Engineer: What surface does this binder cover on its target, the DUF5370 family protein from Bacillaceae?

Analyst: It covers several strands and a short hydrophobic loop, with glutamates scattered across the site. Every structure and outcome here is computed, not measured.

Engineer: The target sequence is MGAIEQGGYRFEPEYSVLLQKGGLHVYKHGEFLEEIEFTFEGNSPNPEQLEQLVNSYLENHSHDDESFGQ

The starting design, a 94-residue minibinder, is SSARERILRMLTDRLADIKEVKKKQPPEVIERLSDRIESIEDGLRDLIRIVRGVDEEKVSAATMRSLASDAAELRKKAFRLLNVIAAEAKALAQ

Predicted structure:
């Protein structure tokens, strides 16, 4: 699974089958911001799981950054 | 948290992950991969030392981006190493 670019952010997933966990590295404008940790079952994280993590991140930051005072 | 703190956590978590795996996996697999494990552990320790020495009030944005990129690369290598260890341990068990 390569990088996911959405909402002005770039998400780079990496994971360990042995530890059944991984992380999404979050970048904006080429700057590393944070890692979103996750766990999974099986041989790899489900693509839908990763999509949900990305959507949840964007929703939280879109709400914080793009809130209208109206 | 600060960018410096986030990079440190990313690196120290990977070092802890490798230490835990070394304790739990078959010694034959760990010995066979020892040079690669040590190389990645040394890289993590070296970068941790560098990042801990960063003065966030004086460091350039370009330097911080370079350190973050180096940390991300080491993280990728660490997870890939752990996957190689898992594959070797699985093959041994068969």
């Amino acid at each position: 699974m390569g990088a996911i670019e959405q909402g002005g952010y770039r998400f780079e997933p990496e994971y360990s089958v042995l530890l059944q966990k991984g992380g999404l590295h979050v970048y904006k404008h080429g700057e590393f911001l944070e890692e979103i940790e996750f766990t999974f079952e099986g041989n790899s994280p489900n693509p839908e799981q990763l999509e949900q993590l990305v959507n949840s991140y964007l929703e939280n930051h879109s709400h914080d950054d793009e809130s209208f005072g109206q | 948290s600060s960018a410096r703190e986030r990079i440190l956590r990313m690196l120290t978590d990977r070092l802890a992950d490798i230490k835990e795996v070394k304790k739990k996996q078959p010694p034959e697999v760990i010995e066979r991969l020892s040079d690669r494990i040590e190389s990645i552990e040394d890289g993590l320790r070296d970068l941790i030392r560098i990042v801990r020495g960063v003065d966030e009030e004086k460091v350039s944005a370009a330097t911080m981006r370079s350190l973050a990129s180096d940390a991300a690369e080491l993280r990728k290598k660490a997870f890939r190493l752990l996957n190689v260890i898992a594959a070797e341990a699985k093959a041994l068990a068969q």

The first trial is S69A, at a helix 3 serine with no stable target contact. What does it do to affinity?

Analyst: Predicted affinity holds steady, so the starting design remains the parent, the best so far, on which each trial builds. The alanine makes no lasting contact either.

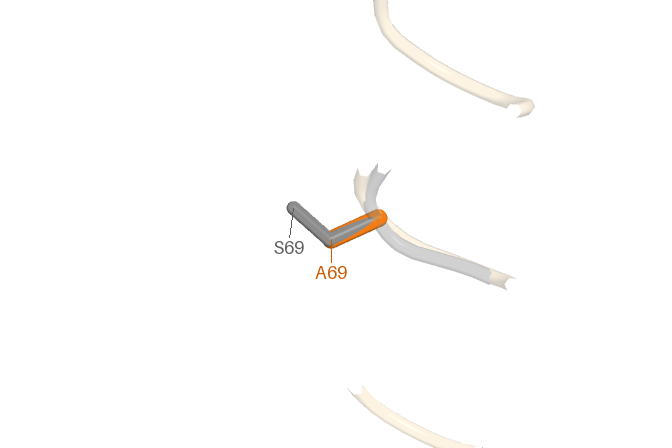
S69A, with the old binder laid onto the new pose, the old side chain gray and the new orange; target residues, blue in close-ups, are too distant to appear. Only one of the repeated predictions is pictured each time, with dashes for its possible hydrogen bonds; the text follows the consensus of the predictions, so the two can differ.

Engineer: The binder's R65, in helix 3, also lacks a stable contact. Is R65A bad news for binding?

Analyst: No, the prediction is neutral, and the parent stays. The variant's placement is too uncertain to read contacts from.

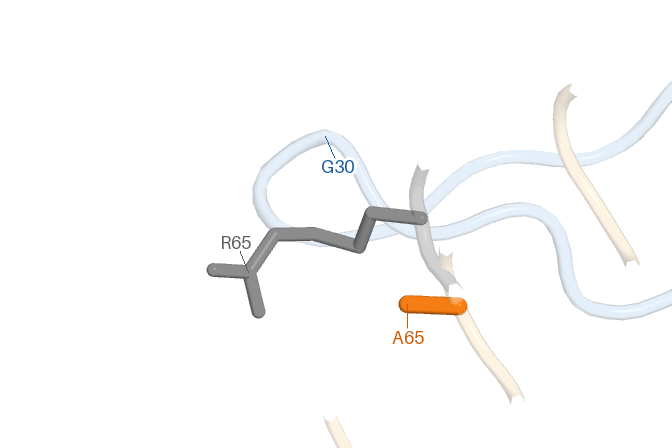
R65A beside the target's G30.

Engineer: Next come D13L, V21I and A86V together. The binder's D13 lies near the target's like-charged E37, while its V21 and A86 rest against the target's L18. Better or worse?

Analyst: Worse, in the prediction, so all are dropped. There is no reliable model of this complex, and no single substitution can be blamed.

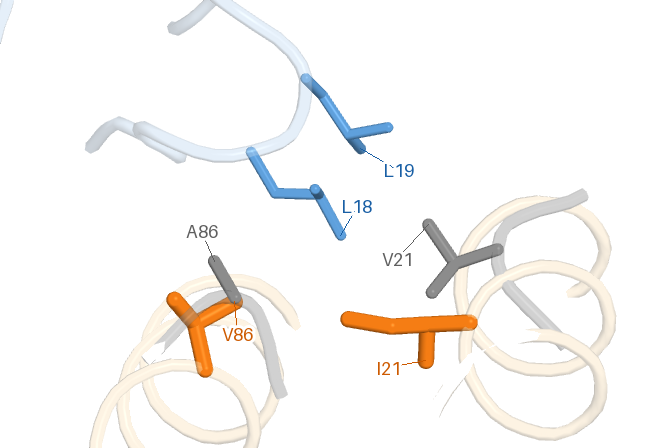
V21I and A86V with the target's L18 and L19.

Engineer: The binder's K76, in helix 3, forms a salt bridge with the target's E12 and lies against E14. Is binding preserved with K76Y?

Analyst: It is predicted to be essentially preserved, and the parent stays. The tyrosine's position is uncertain, but losing the charge at no clear cost suggests the bridge is dispensable here.

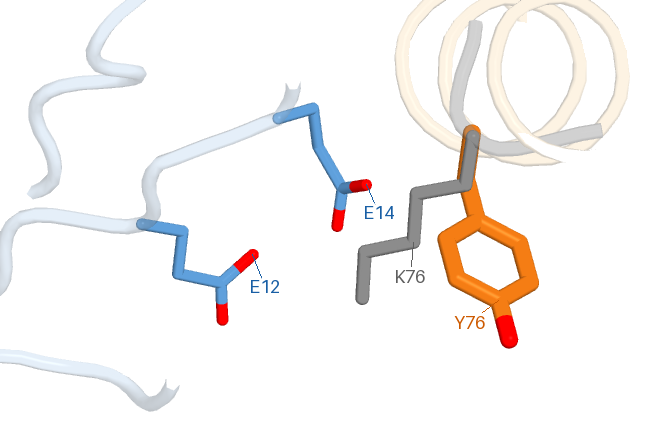
K76Y with the target's E12 and E14.

Engineer: Suppose R65P, replacing that uninvolved arginine, would impair recognition. True?

Analyst: Not true; predicted recognition stays steady, and the parent is unchanged. Proline usually disturbs a helix, but with the placement unresolved, the contacts cannot explain this tolerance.

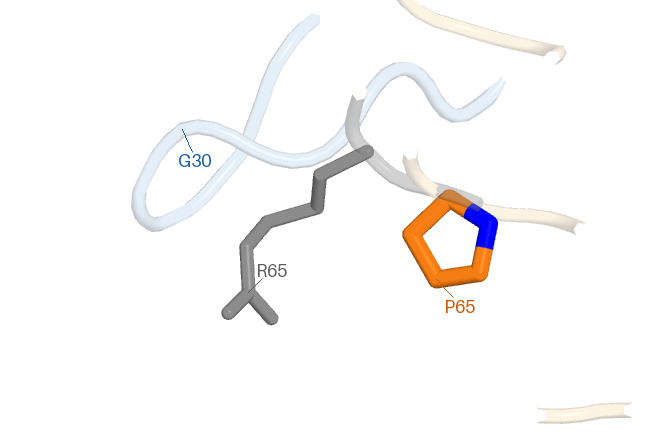
R65P beside the target's G30.

Engineer: The binder's M10, in helix 1, rests on the target's F32. What does M10Q do to affinity?

Analyst: It raises predicted affinity greatly, and this becomes the parent. The glutamine only grazes the target's E35 and E37, while the binder's E73 and K76 gain hydrogen bonds to the target's Y27. The binder's R14 also stops sitting close to the target's like-charged K21. The binder seems to settle differently, perhaps because a polar amide suits that acidic edge better than methionine.

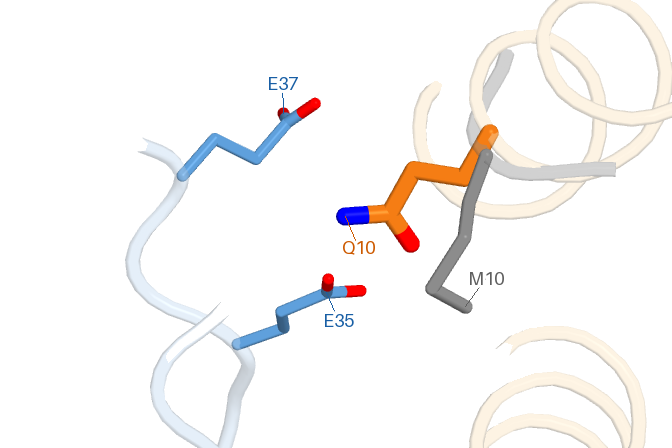
M10Q with the target's E35 and E37, the old binder laid onto the new pose.

Engineer: The binder's V59 is in a loop, without lasting target contact. Is V59T bad news?

Analyst: No, good news: predicted binding rises, and V59T joins the parent. The threonine makes no stable contact either. The binder's D13 is no longer close to the target's E37, which may ease repulsion, but the contacts do not explain how a loop substitution brings that about.

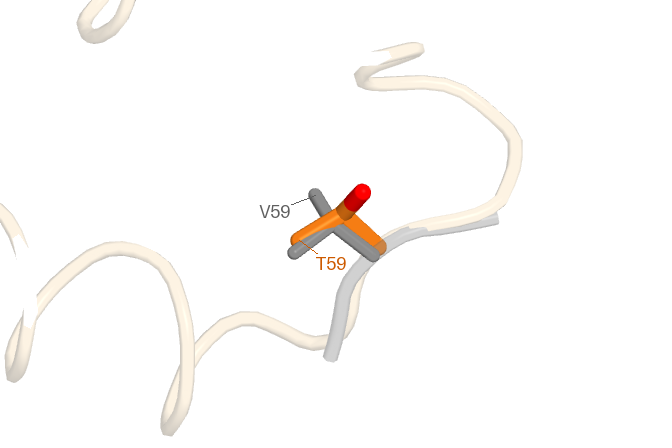
V59T, with no target residue near enough to draw.

Engineer: The binder's F79, in helix 3, lies across the target's E14, Y15, S16, K21 and G22. Would F79H bind better or worse?

Analyst: Far worse, by prediction, so phenylalanine stays. Histidine keeps the target's Y15, S16 and G22 but loses E14 and K21. Glycine has no side chain, so G22 probably leaves a shallow bed that a broad nonpolar ring covers better than a smaller polar one.

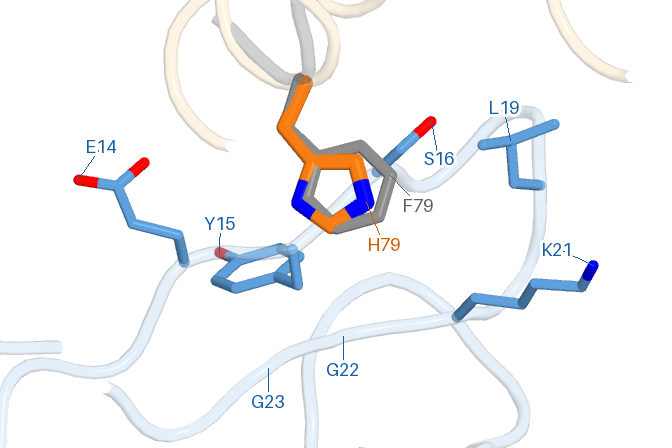
F79H with the target's E14, Y15, S16, L19, K21, G22 and G23.

Engineer: The binder's Q25, in a loop, leans on the target's L18. Is binding preserved with Q25V?

Analyst: No, predicted binding is greatly reduced, and Q25 stays. Valine hardly reaches that leucine, and the binder's D13 is back near the target's E37. Reach may matter more than hydrophobicity here, or a branched residue may distort the loop.

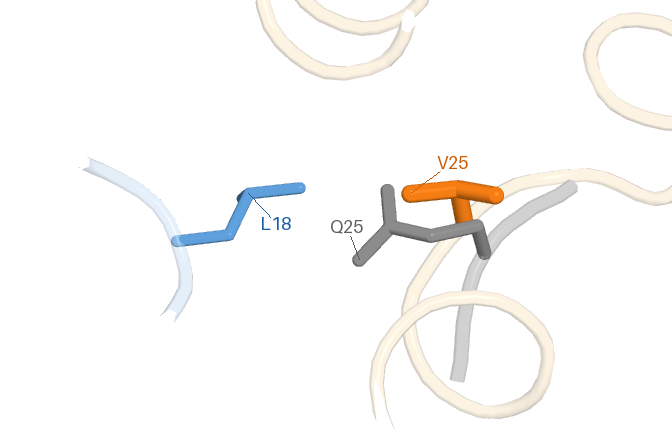
Q25V with the target's L18.

Engineer: The binder's A86, in helix 3, touches the same leucine. A86L would impair recognition: true?

Analyst: Not true; predicted recognition stays steady, and the substitution is not kept. Leucine reaches the target's V17 as well as L18, but the binder's V21 loses L18 and its E73 loses the bond to the target's Y27. Gains and losses may cancel.

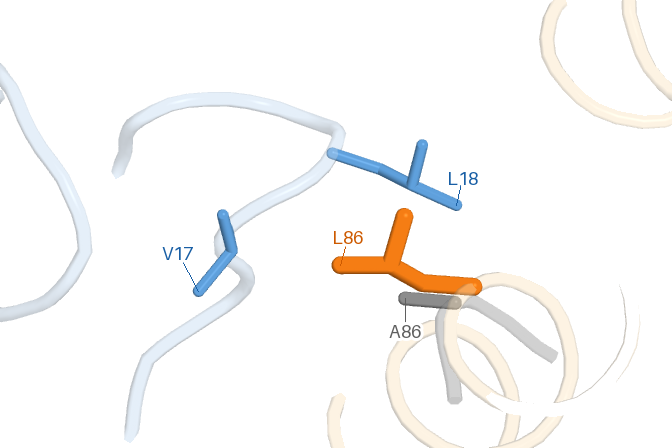
A86L with the target's V17 and L18.

Engineer: In this parent, the binder's S69 touches the target's F32. What does S69A do to affinity now?

Analyst: Nothing meaningful in the prediction, so serine stays. Alanine keeps that contact, which suggests the hydroxyl is unnecessary.

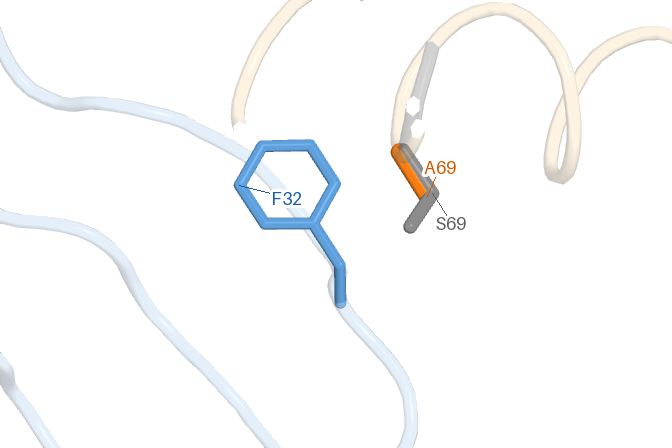
S69A with the target's F32.

Engineer: Now D13E, R14M and A86L come together. The binder's D13 and R14, in helix 1, have no stable contacts, and its A86 touches the target's L18. Is this bad news?

Analyst: No, predicted binding rises, and all three enter the parent. The binder's E13 forms a salt bridge with the target's K21, though it also lies near the acidic E37. The binder's M14 brushes the target's L19, its L86 covers V17 and L18, and its Q10 gains a hydrogen bond to E37. A longer acid reaching the lysine, with a neighboring positive charge removed, is a plausible benefit. A86L alone was neutral, which points to the helix 1 pair or the combination, without isolating either substitution.

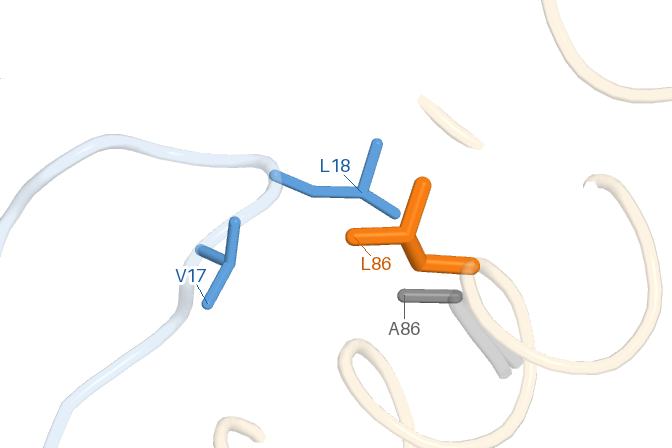
A86L with the target's V17 and L18.

Engineer: The binder's F79 now covers the target's E14, Y15, S16, L19 and G22. Better or worse with F79V?

Analyst: Far worse in the model, and the parent stands. Valine keeps the target's E14, Y15 and S16 but misses L19 and G22, and the binder's N83 loses its hydrogen bond to the backbone of the target's V17. Valine is probably too small for the patch.

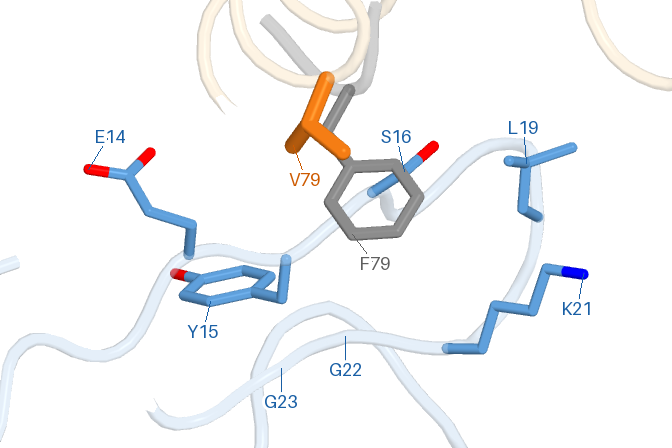
F79V with the target's E14, Y15, S16, L19, K21, G22 and G23.

Engineer: Is binding preserved when F79L puts leucine in place of that ring?

Analyst: No, predicted binding falls sharply, so F79 remains. Leucine also misses the target's L19 and G22. Hydrophobicity alone seems insufficient without the ring's flat breadth.

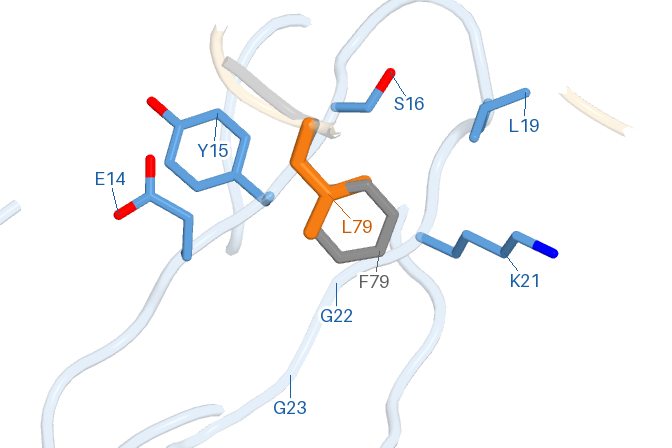
F79L with the target's E14, Y15, S16, L19, K21, G22 and G23.

Engineer: F79A, leaving a methyl group on that patch, would impair recognition. True?

Analyst: True; predicted recognition is severely impaired, and the parent stays. The variant cannot be placed reliably, but alanine presumably leaves the patch uncovered.

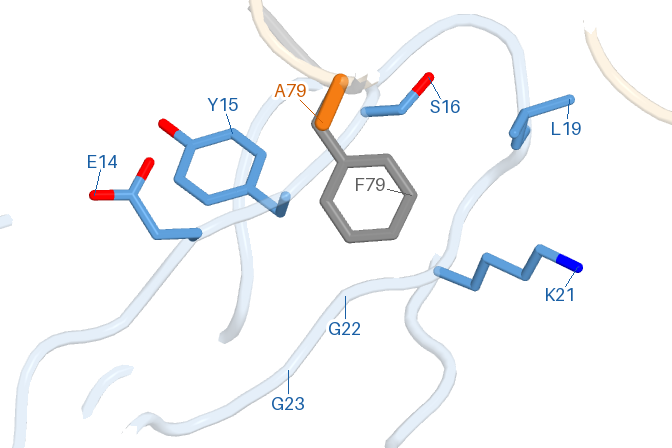
F79A, laid onto the earlier design's pose, with the target's E14, Y15, S16, L19, K21, G22 and G23.

Engineer: What does F79E, putting an acid at the same spot, do to affinity?

Analyst: It lowers predicted affinity greatly and is discarded. The arrangement is again uncertain. Besides losing the ring, it would probably bury a negative charge near the target's E14.

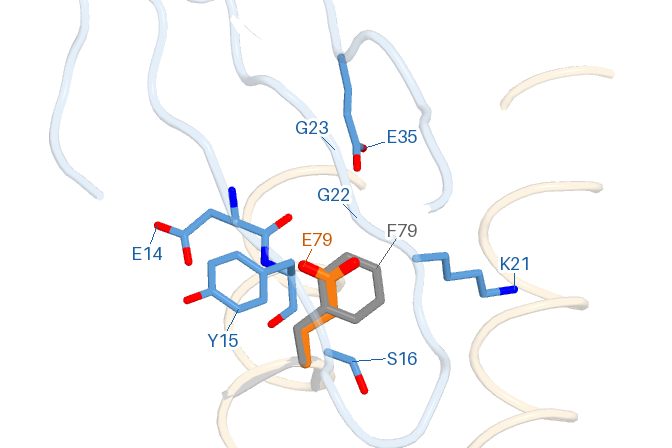
F79E, laid onto the earlier design's pose, with the target's E14, Y15, S16, K21, G22, G23 and E35.

Engineer: The binder's S69 still touches the target's F32. Is S69F bad news?

Analyst: No, it is predicted to be neutral, and serine stays. Phenylalanine meets that same residue and gains no other partner. Since alanine was also neutral, this position seems indifferent to size.

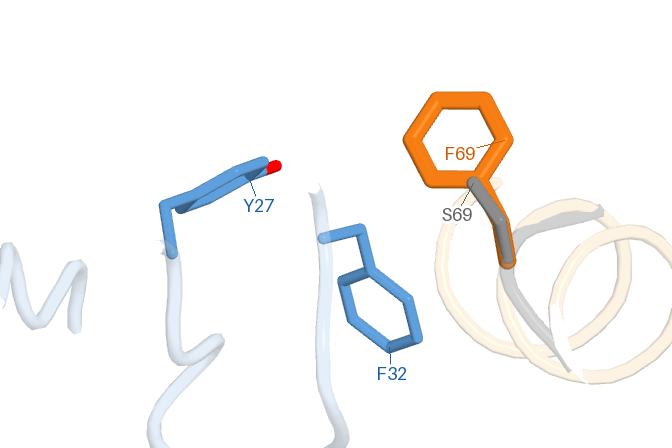
S69F with the target's Y27 and F32.

Engineer: The binder's E57 is a loop residue without stable target contact. Better or worse with E57S?

Analyst: Neither; binding is expected to be similar, and the parent stays. Serine makes no lasting contact either, so this charge probably matters little to the interface.

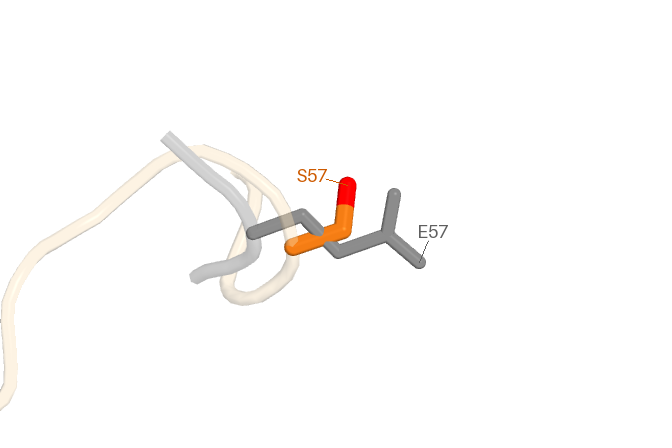
E57S, with no target residue near enough to draw.

Engineer: The binder's L82, in helix 3, rests against the target's L19. Is binding preserved with L82H?

Analyst: No, predicted binding is reduced, and leucine stays. Histidine hydrogen-bonds to the target's S16 and touches L18 and L19. However, the binder's F79 loses L19, and its R75 comes near the target's like-charged K21. The new bond may not repay putting a polar ring against a hydrophobic loop.

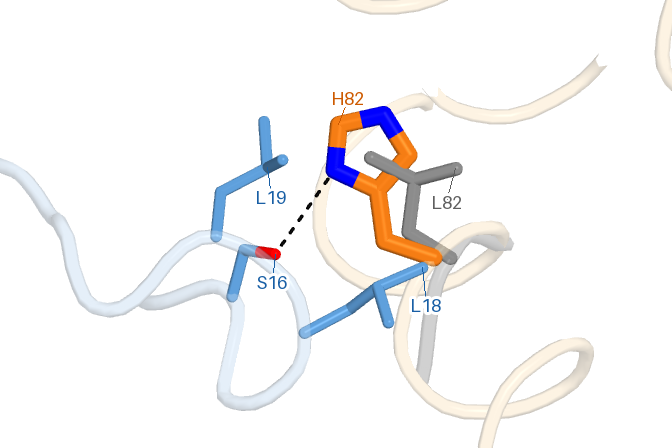
L82H with the target's S16, L18 and L19.

Engineer: Which design comes out best overall?

Analyst: The one carrying M10Q, D13E, R14M, V59T and A86L. It is predicted to bind far better than the start, and its interface is modelled with confidence. Its sequence is SSARERILRQLTEMLADIKEVKKKQPPEVIERLSDRIESIEDGLRDLIRIVRGVDEEKTSAATMRSLASDAAELRKKAFRLLNVILAEAKALAQ

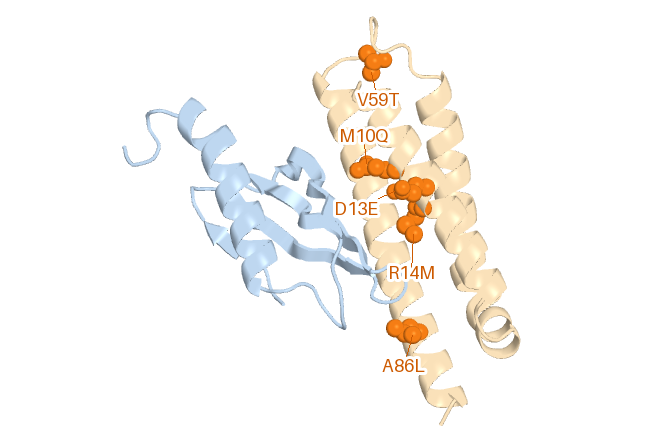
The final complex, with the target pale blue, the binder pale orange and side chains that differ from the start as orange spheres.

Engineer: So what does this target want from a binder?

Analyst: The predictions favor phenylalanine at binder position 79, spanning the target's E14 to S16, L19 and G22. Around the target's V17 to L19 loop, they favor a nonpolar L82 and the long Q25, supported by the binder's V21 and L86 and by backbone hydrogen bonds from its N83.

On the charged edge, they favor glutamine over methionine at binder position 10. The best model also pairs the binder's E13 and D17 with the target's K21, and the binder's R6, R9, R75 and R80 with target glutamates, though those pairings were not tested singly. Binder positions 57 and 69 look permissive, as did 65 and 76 in the starting design. The predictions argue against smaller, polar or charged replacements at binder position 79, valine at 25 and histidine at 82.